Editing a nanobody against a P-II family nitrogen regulator

The starting design is a 118-residue nanobody modelled against a P-II family nitrogen regulator from Psychromonas.

Target sequence: MSLKKVTAIFDELRLSNVEDTLRKHSIIGYTIHKTEGRGAYVDTYNKNKLSPHIQMDIYTSDKYAAKVAKIIINAAYTNTEDEGLVSITSVDELFWIHTKHAVQEDEFKIIEPENN

Starting design: QVQLVESGGGLVQAGGSLRLSCAASGSIFSIYNTGWYRQAPGKERELVAAIRSDGTPTYYADSVKGRFTISRDNAKNTVYLQMNSLKPEDTAVYYCAAALAFIAGIYWGQGTQVTVSS

This is the structural model for those sequences.
Amino acid sequence: MSLKKVTAIFDELRLSNVEDTLRKHSIIGYTIHKTEGRGAYVDTYNKNKLSPHIQMDIYTSDKYAAKVAKIIINAAYTNTEDEGLVSITSVDELFWIHTKHAVQEDEFKIIEPENN
Amino acid sequence: QVQLVESGGGLVQAGGSLRLSCAASGSIFSIYNTGWYRQAPGKERELVAAIRSDGTPTYYADSVKGRFTISRDNAKNTVYLQMNSLKPEDTAVYYCAAALAFIAGIYWGQGTQVTVSS
Repeated sequence: MSLKKVTAIFDELRLSNVEDTLRKHSIIGYTIHKTEGRGAYVDTYNKNKLSPHIQMDIYTSDKYAAKVAKIIINAAYTNTEDEGLVSITSVDELFWIHTKHAVQEDEFKIIEPENN
Repeated sequence: QVQLVESGGGLVQAGGSLRLSCAASGSIFSIYNTGWYRQAPGKERELVAAIRSDGTPTYYADSVKGRFTISRDNAKNTVYLQMNSLKPEDTAVYYCAAALAFIAGIYWGQGTQVTVSS
């Protein structure tokens, strides 16, 4: 099993749409935090400040990582020149703190509606 | 591996009540959120209610607010959906789902039929 982390940085105004879309695909386990990004002309009314963004991290397997990234890209996309990034990085090891054991392969199971 | 066992479905008249149960076993320490989804004939599956492992309800669909209550018995690792004032529109297969903390992973139960007659 190859472990992946999908990291997305996008405008905070898109968070609800991204979360709703992920829920439709039964992707619920992730972390988010607010961040500030220095992008090109993102806030024309506040030229001296970084613009608010969300960083979202989703741990998954290599089987699902590309699909997760595509879901986020499409959900965060607008017909504008809004800035944002999605990356997929390898994770060497991943452990649960409470059990002190490695995350198991079957824990990345994503069962879509009507699969069985 | 997490196993989910659902119970409590059945046939009920409009205005009546049912209580669904979802018992979790196996690697339950990784579960952070448990929810009830439903799928009516000809419709997409929708989230109805969800509860965090600490017992805090985190979601109710607008169509069920005030009528459905999600709760948890920590000692039994069992999540309940109390469904009151049932309507024919609530007719669906109800699925229990357990989401893992921090990672993209979810487990589903087999589903239980709820039928509300008018």

Numbering runs sequentially along each chain, with no antibody scheme. All structures and outcomes here are computed predictions, untested by experiment.

The binder's CDR3 supplies much of the interface. Its Ile103 nestles among target Tyr59, Trp96, Glu107 and Phe108, while its Ala104 and Ile106 form backbone hydrogen bonds with the target. CDR1 rests against target Ile28, Trp96 and His98, and the framework reaches target Arg23, Ile111 and Pro113.

1. Q: Does the N33Q variant hold the target more tightly in the model? A: Seemingly yes, and it becomes the running best. In CDR1, Asn33 only grazes target Ile28, whereas Gln33 rests against it, probably because the extra methylene supplies the reach.

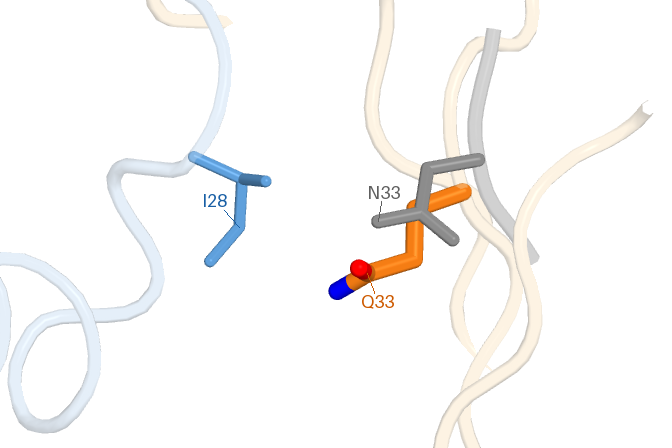
N33Q beside target Ile28, with the old side chain gray, the new one orange and target residues blue. These views use one predicted model apiece and draw its polar contacts as dashes; some don't hold up in repeat predictions, and the text doesn't count them.

2. Q: Are F29W, S30N and F102Y together predicted to strengthen or weaken binding? A: Predicted to strengthen it, so all are kept. Binder Trp29 extends phenylalanine's contact with target His98 to Trp96 and Thr99. Binder Asn30 stays on target Trp96 and adds a hydrogen bond to Glu107, while binder residue 102 shifts from target Thr31 to Trp96. Fuller cover of that tryptophan may help, but no single edit can be credited.

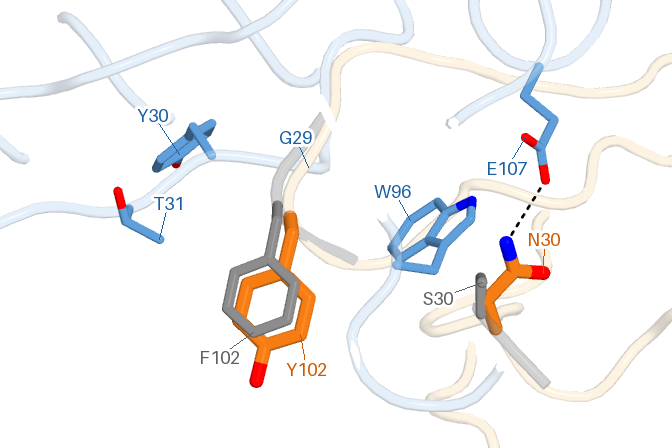
F102Y and S30N near target Thr31, Trp96 and Glu107.

3. Q: Is the Y59F variant expected to keep, gain or lose binding? A: Likely to keep it, and the running best is unchanged. Either ring at this CDR2 position lies against target Arg23, suggesting that the hydroxyl contributes little.

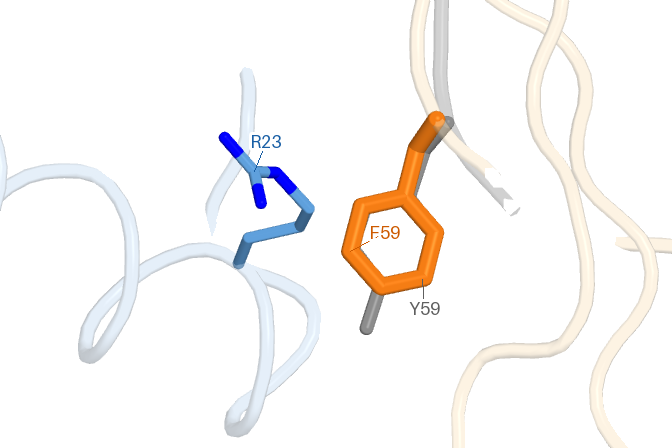
Y59F beside target Arg23.

4. Q: Is predicted binding better with I103G? A: No, far worse, and the edit is dropped. Glycine removes the side chain lodged among target Tyr59, Trp96, Glu107 and Phe108, and the binder cannot be placed reliably. This largely aromatic patch probably needs a nonpolar group to fill it.

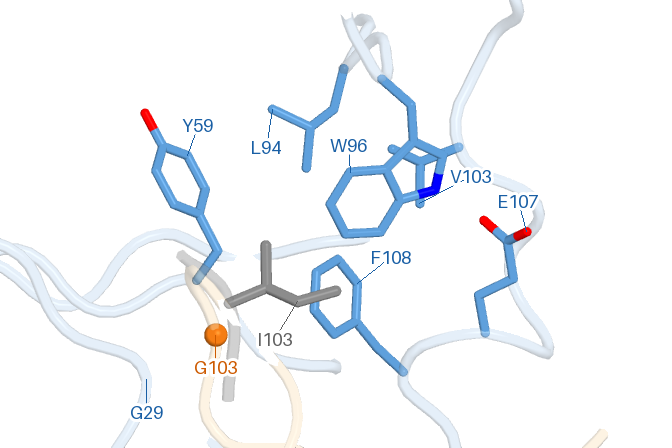
I103G among target Tyr59, Trp96, Glu107 and Phe108.

5. Q: Do Y32R and I103F tighten the modelled grip? A: Seemingly not; it loosens greatly, and neither is kept. Binder Tyr32 normally touches target Ile28 and binder Ile103 fills the aromatic patch, but this variant has no dependable placement. Phenylalanine may be too bulky, or arginine may suit Ile28 poorly; the trial cannot separate them.

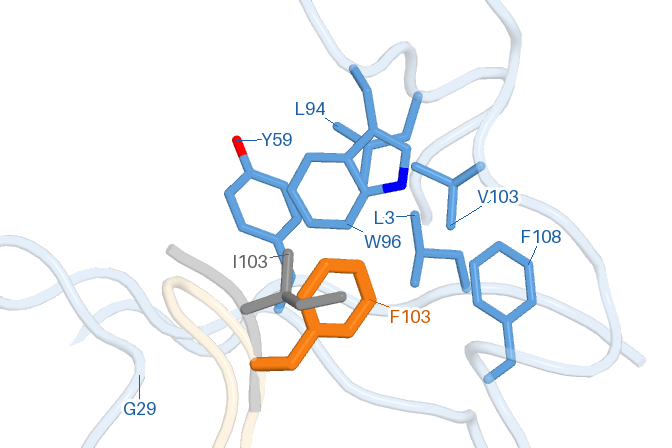
I103F among target Tyr59, Leu94, Trp96 and Phe108.

6. Q: Is A104P predicted to strengthen or weaken binding? A: Predicted to weaken it, so alanine stays. Binder Ala104 makes backbone hydrogen bonds with target Gly29 and Tyr59. Proline touches target Ile27 and Ile58 but loses those bonds, plausibly because it lacks an amide hydrogen and constrains the loop.

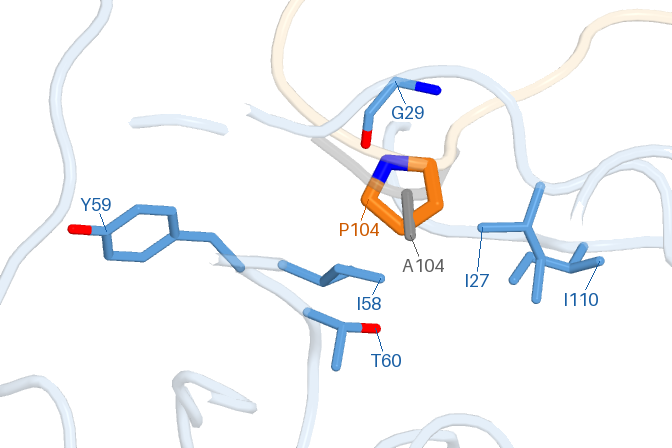
A104P near target Ile27, Gly29, Ile58 and Tyr59.

7. Q: Should we expect A104R to keep, gain or lose binding? A: Likely to lose binding, so it is set aside. Arginine keeps the backbone bond to target Tyr59, reaches Ile27, Tyr64 and Ile110, and hydrogen-bonds to Thr60 and the Phe108 backbone. The bond to target Gly29 disappears, however, and accommodating a long, charged side chain may cost more than these contacts return.

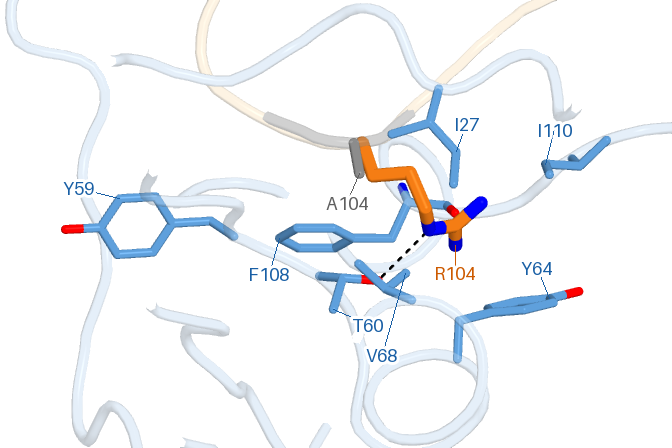
A104R near target Ile27, Thr60, Tyr64 and Phe108.

8. Q: Is the nanobody predicted to bind better with I106F? A: Yes, better, and the edit joins the running best. Binder Ile106 touches target Ser26 and Ile110; phenylalanine also lies against Lys109 and Ile111, its broad ring apparently suiting this loop. Binder Tyr37 and Leu100 gain hydrogen bonds to the backbones of target Arg23 and Gly29 respectively, although some others are lost, including that from binder Asn30 to target Glu107.

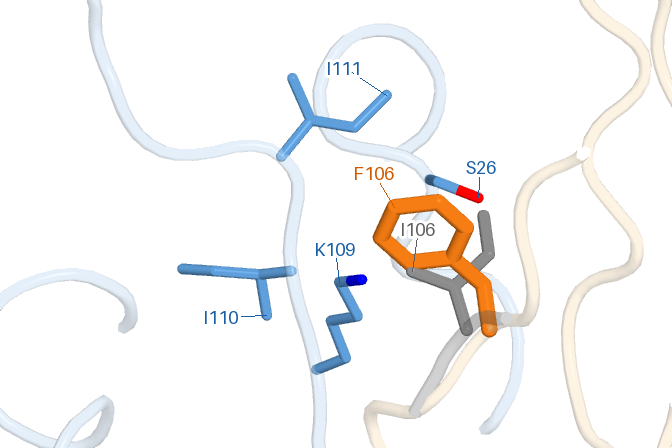
I106F beside target Ser26, Lys109, Ile110 and Ile111.

9. Q: Does the Y102T variant hold on more tightly in the model? A: Seemingly not; its grip loosens sharply, so tyrosine remains. Binder Tyr102 leans on target Trp96, and with threonine no trustworthy arrangement emerges. A short side chain probably cannot replace that aromatic contact.

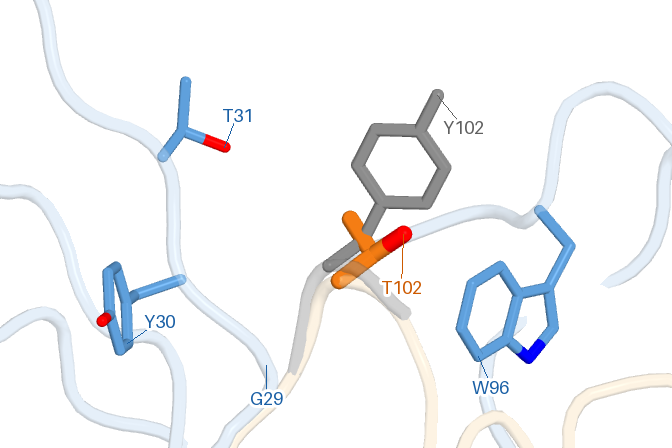
Y102T near target Gly29, Tyr30, Thr31 and Trp96.

10. Q: Is F106L predicted to strengthen or weaken binding? A: Predicted to weaken it, and binder Phe106 stays. Leucine still touches target Ser26 and forms a backbone bond with Lys109, but gives up the packing along Lys109, Ile110 and Ile111. Like isoleucine, it seems to offer too little surface.

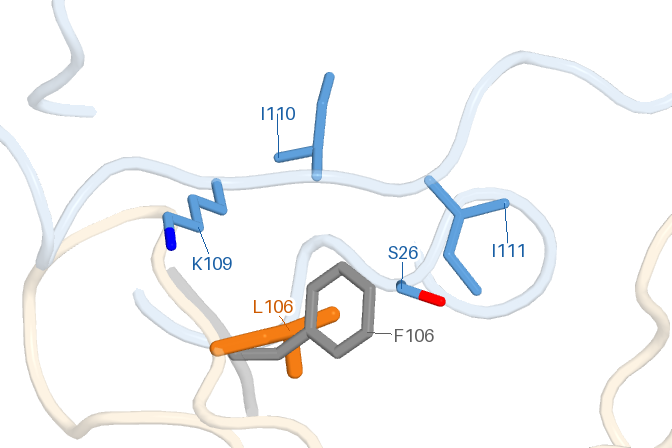
F106L beside target Ser26, Lys109, Ile110 and Ile111.

11. Q: Is N30Y expected to keep, gain or lose binding? A: Likely to lose a great deal, so it is discarded. Tyrosine retains asparagine's contact with target Trp96 and adds hydrogen bonds to Thr99. Elsewhere, binder Gln33 leaves target Ile28, and binder Tyr37 and Leu100 lose their bonds to the target backbone. The larger ring may nudge the whole binder out of position.

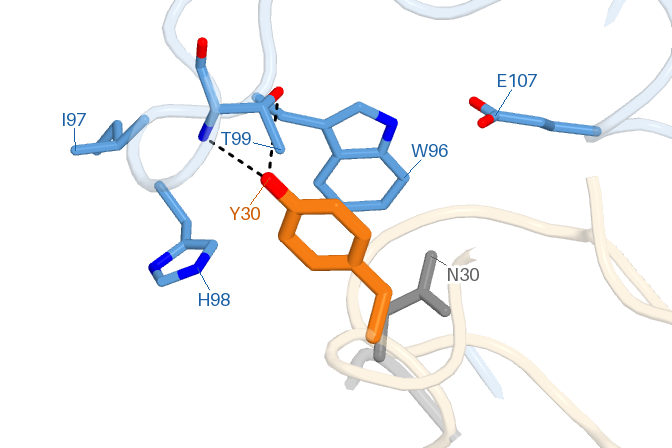
N30Y near target Trp96, Thr99 and Glu107.

12. Q: Is computed binding better with N30Q and A104S? A: No, worse, and neither is carried forward. Binder Gln30 stays on target Trp96 and adds a hydrogen bond to Glu107. Binder Ser104 keeps alanine's backbone bonds, now to target Tyr59 and Lys109, and adds bonds to Tyr59 and Thr60. These contacts do not explain the decline.

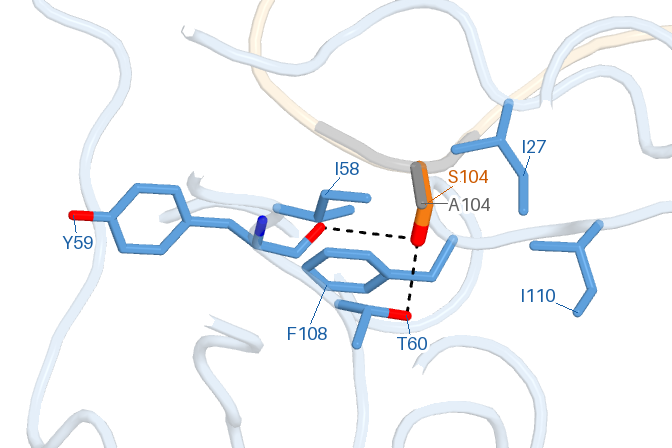
A104S near target Ile27, Tyr59 and Thr60.

13. Q: Do A97L, Y102W and I103N give a tighter predicted hold? A: Seemingly not; it is far looser, and all are dropped. Binder residue 97 goes from brushing target Ser26 to touching Ile111, and binder Trp102 spreads beyond target Trp96 to Gly29, Tyr30 and Thr31. Binder Asn103 leaves the aromatic patch for the region around target Ile27, while binder Trp29 and Asn30 lose target Trp96. Losing the nonpolar isoleucine is a plausible cause, though it is not isolated here.

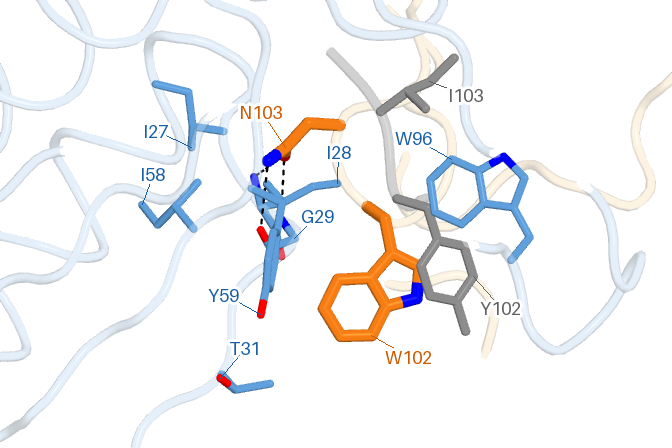
I103N and Y102W near target Ile27, Gly29 and Trp96, with the old binder laid onto the new pose.

14. Q: Is Q33I predicted to strengthen or weaken binding? A: Predicted to weaken it severely, so glutamine is retained. Both side chains touch target Ile28, leaving the difference unexplained by contacts.

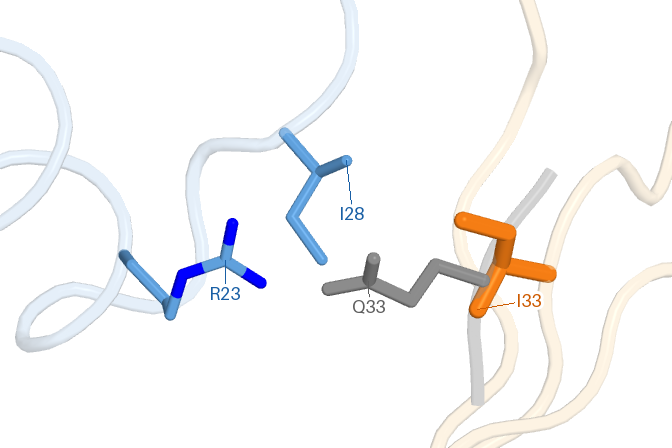
Q33I near target Arg23 and Ile28.

15. Q: Should we expect A99K to keep, gain or lose binding? A: Likely to lose much of it, and the running best stands. In CDR3, Ala99 sits against target Ile28; with lysine, the binder's placement becomes uncertain. A charge is probably hard to bury beside this nonpolar residue.

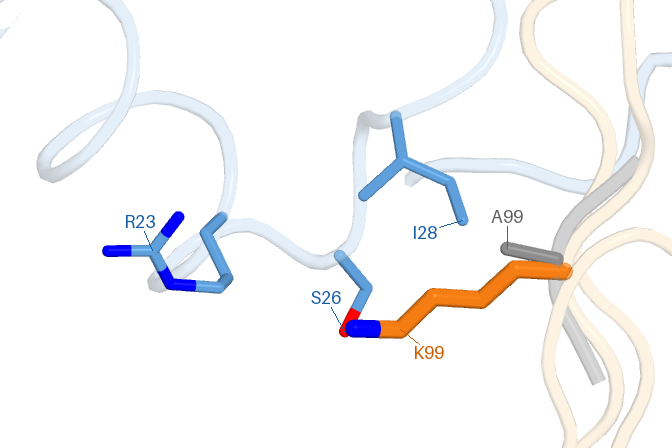
A99K near target Arg23, Ser26 and Ile28.

16. Q: Is predicted binding better with A99L? A: Yes, better, and the edit is kept. Leucine preserves alanine's contact with target Ile28 and also reaches Ser26, suggesting that there is room here for a larger side chain if it is nonpolar.

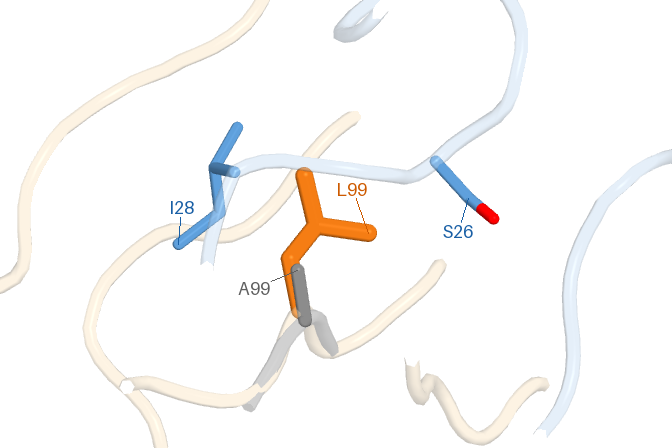
A99L beside target Ser26 and Ile28.

17. Q: Do Y32D and Y59W tighten the modelled grip? A: Seemingly yes, and both enter the running best. Binder Asp32 touches target Ile28, as tyrosine does. Binder Trp59 keeps tyrosine's contacts with target Arg23 and Lys24 and extends along the helix to Asp20. The wider ring may help, but either edit could be responsible.

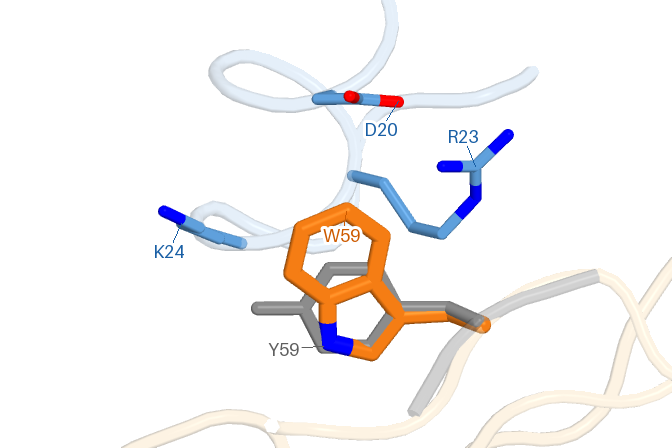
Y59W beside target Asp20, Arg23 and Lys24.

The best design overall carries F29W, S30N, Y32D, N33Q, Y59W, A99L, F102Y and I106F. It is predicted to bind far better than the start, and its interface is modelled with confidence.

Final design: QVQLVESGGGLVQAGGSLRLSCAASGSIWNIDQTGWYRQAPGKERELVAAIRSDGTPTWYADSVKGRFTISRDNAKNTVYLQMNSLKPEDTAVYYCAALLAYIAGFYWGQGTQVTVSS

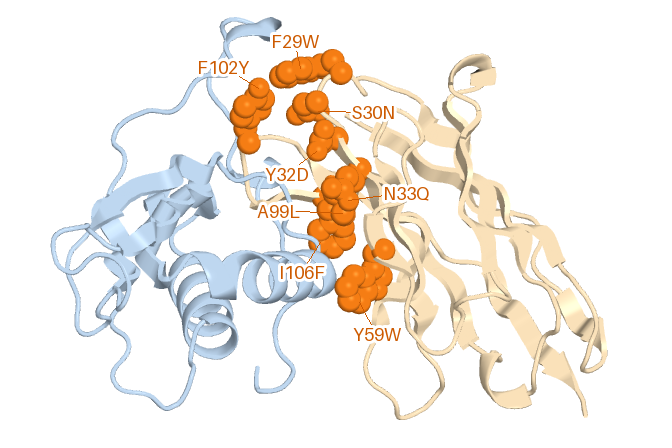
The final complex, with the target pale blue, the binder pale orange and side chains that differ from the start as orange spheres.

For this target, the predictions favor a CDR3 that combines nonpolar packing with backbone hydrogen bonds to target Gly29, Tyr59 and Lys109. That means binder Ile103 against target Trp96 and Phe108, binder Tyr102 on target Trp96, binder Phe106 along target Lys109 to Ile111, binder Leu99 on target Ser26 and Ile28, and a small alanine at binder position 104.

Around this core, they favor binder Gln33 beside target Ile28. Binder Trp29 and Asn30 near target Trp96, binder Asp32 on target Ile28 and binder Trp59 on the helix are supported only as parts of combined edits.

On the binder, the predictions argue against glycine at 103, threonine at 102, leucine at 106, lysine at 99, proline or arginine at 104, tyrosine at 30 and isoleucine at 33. Extra hydrogen bonds alone do not ensure better predicted binding.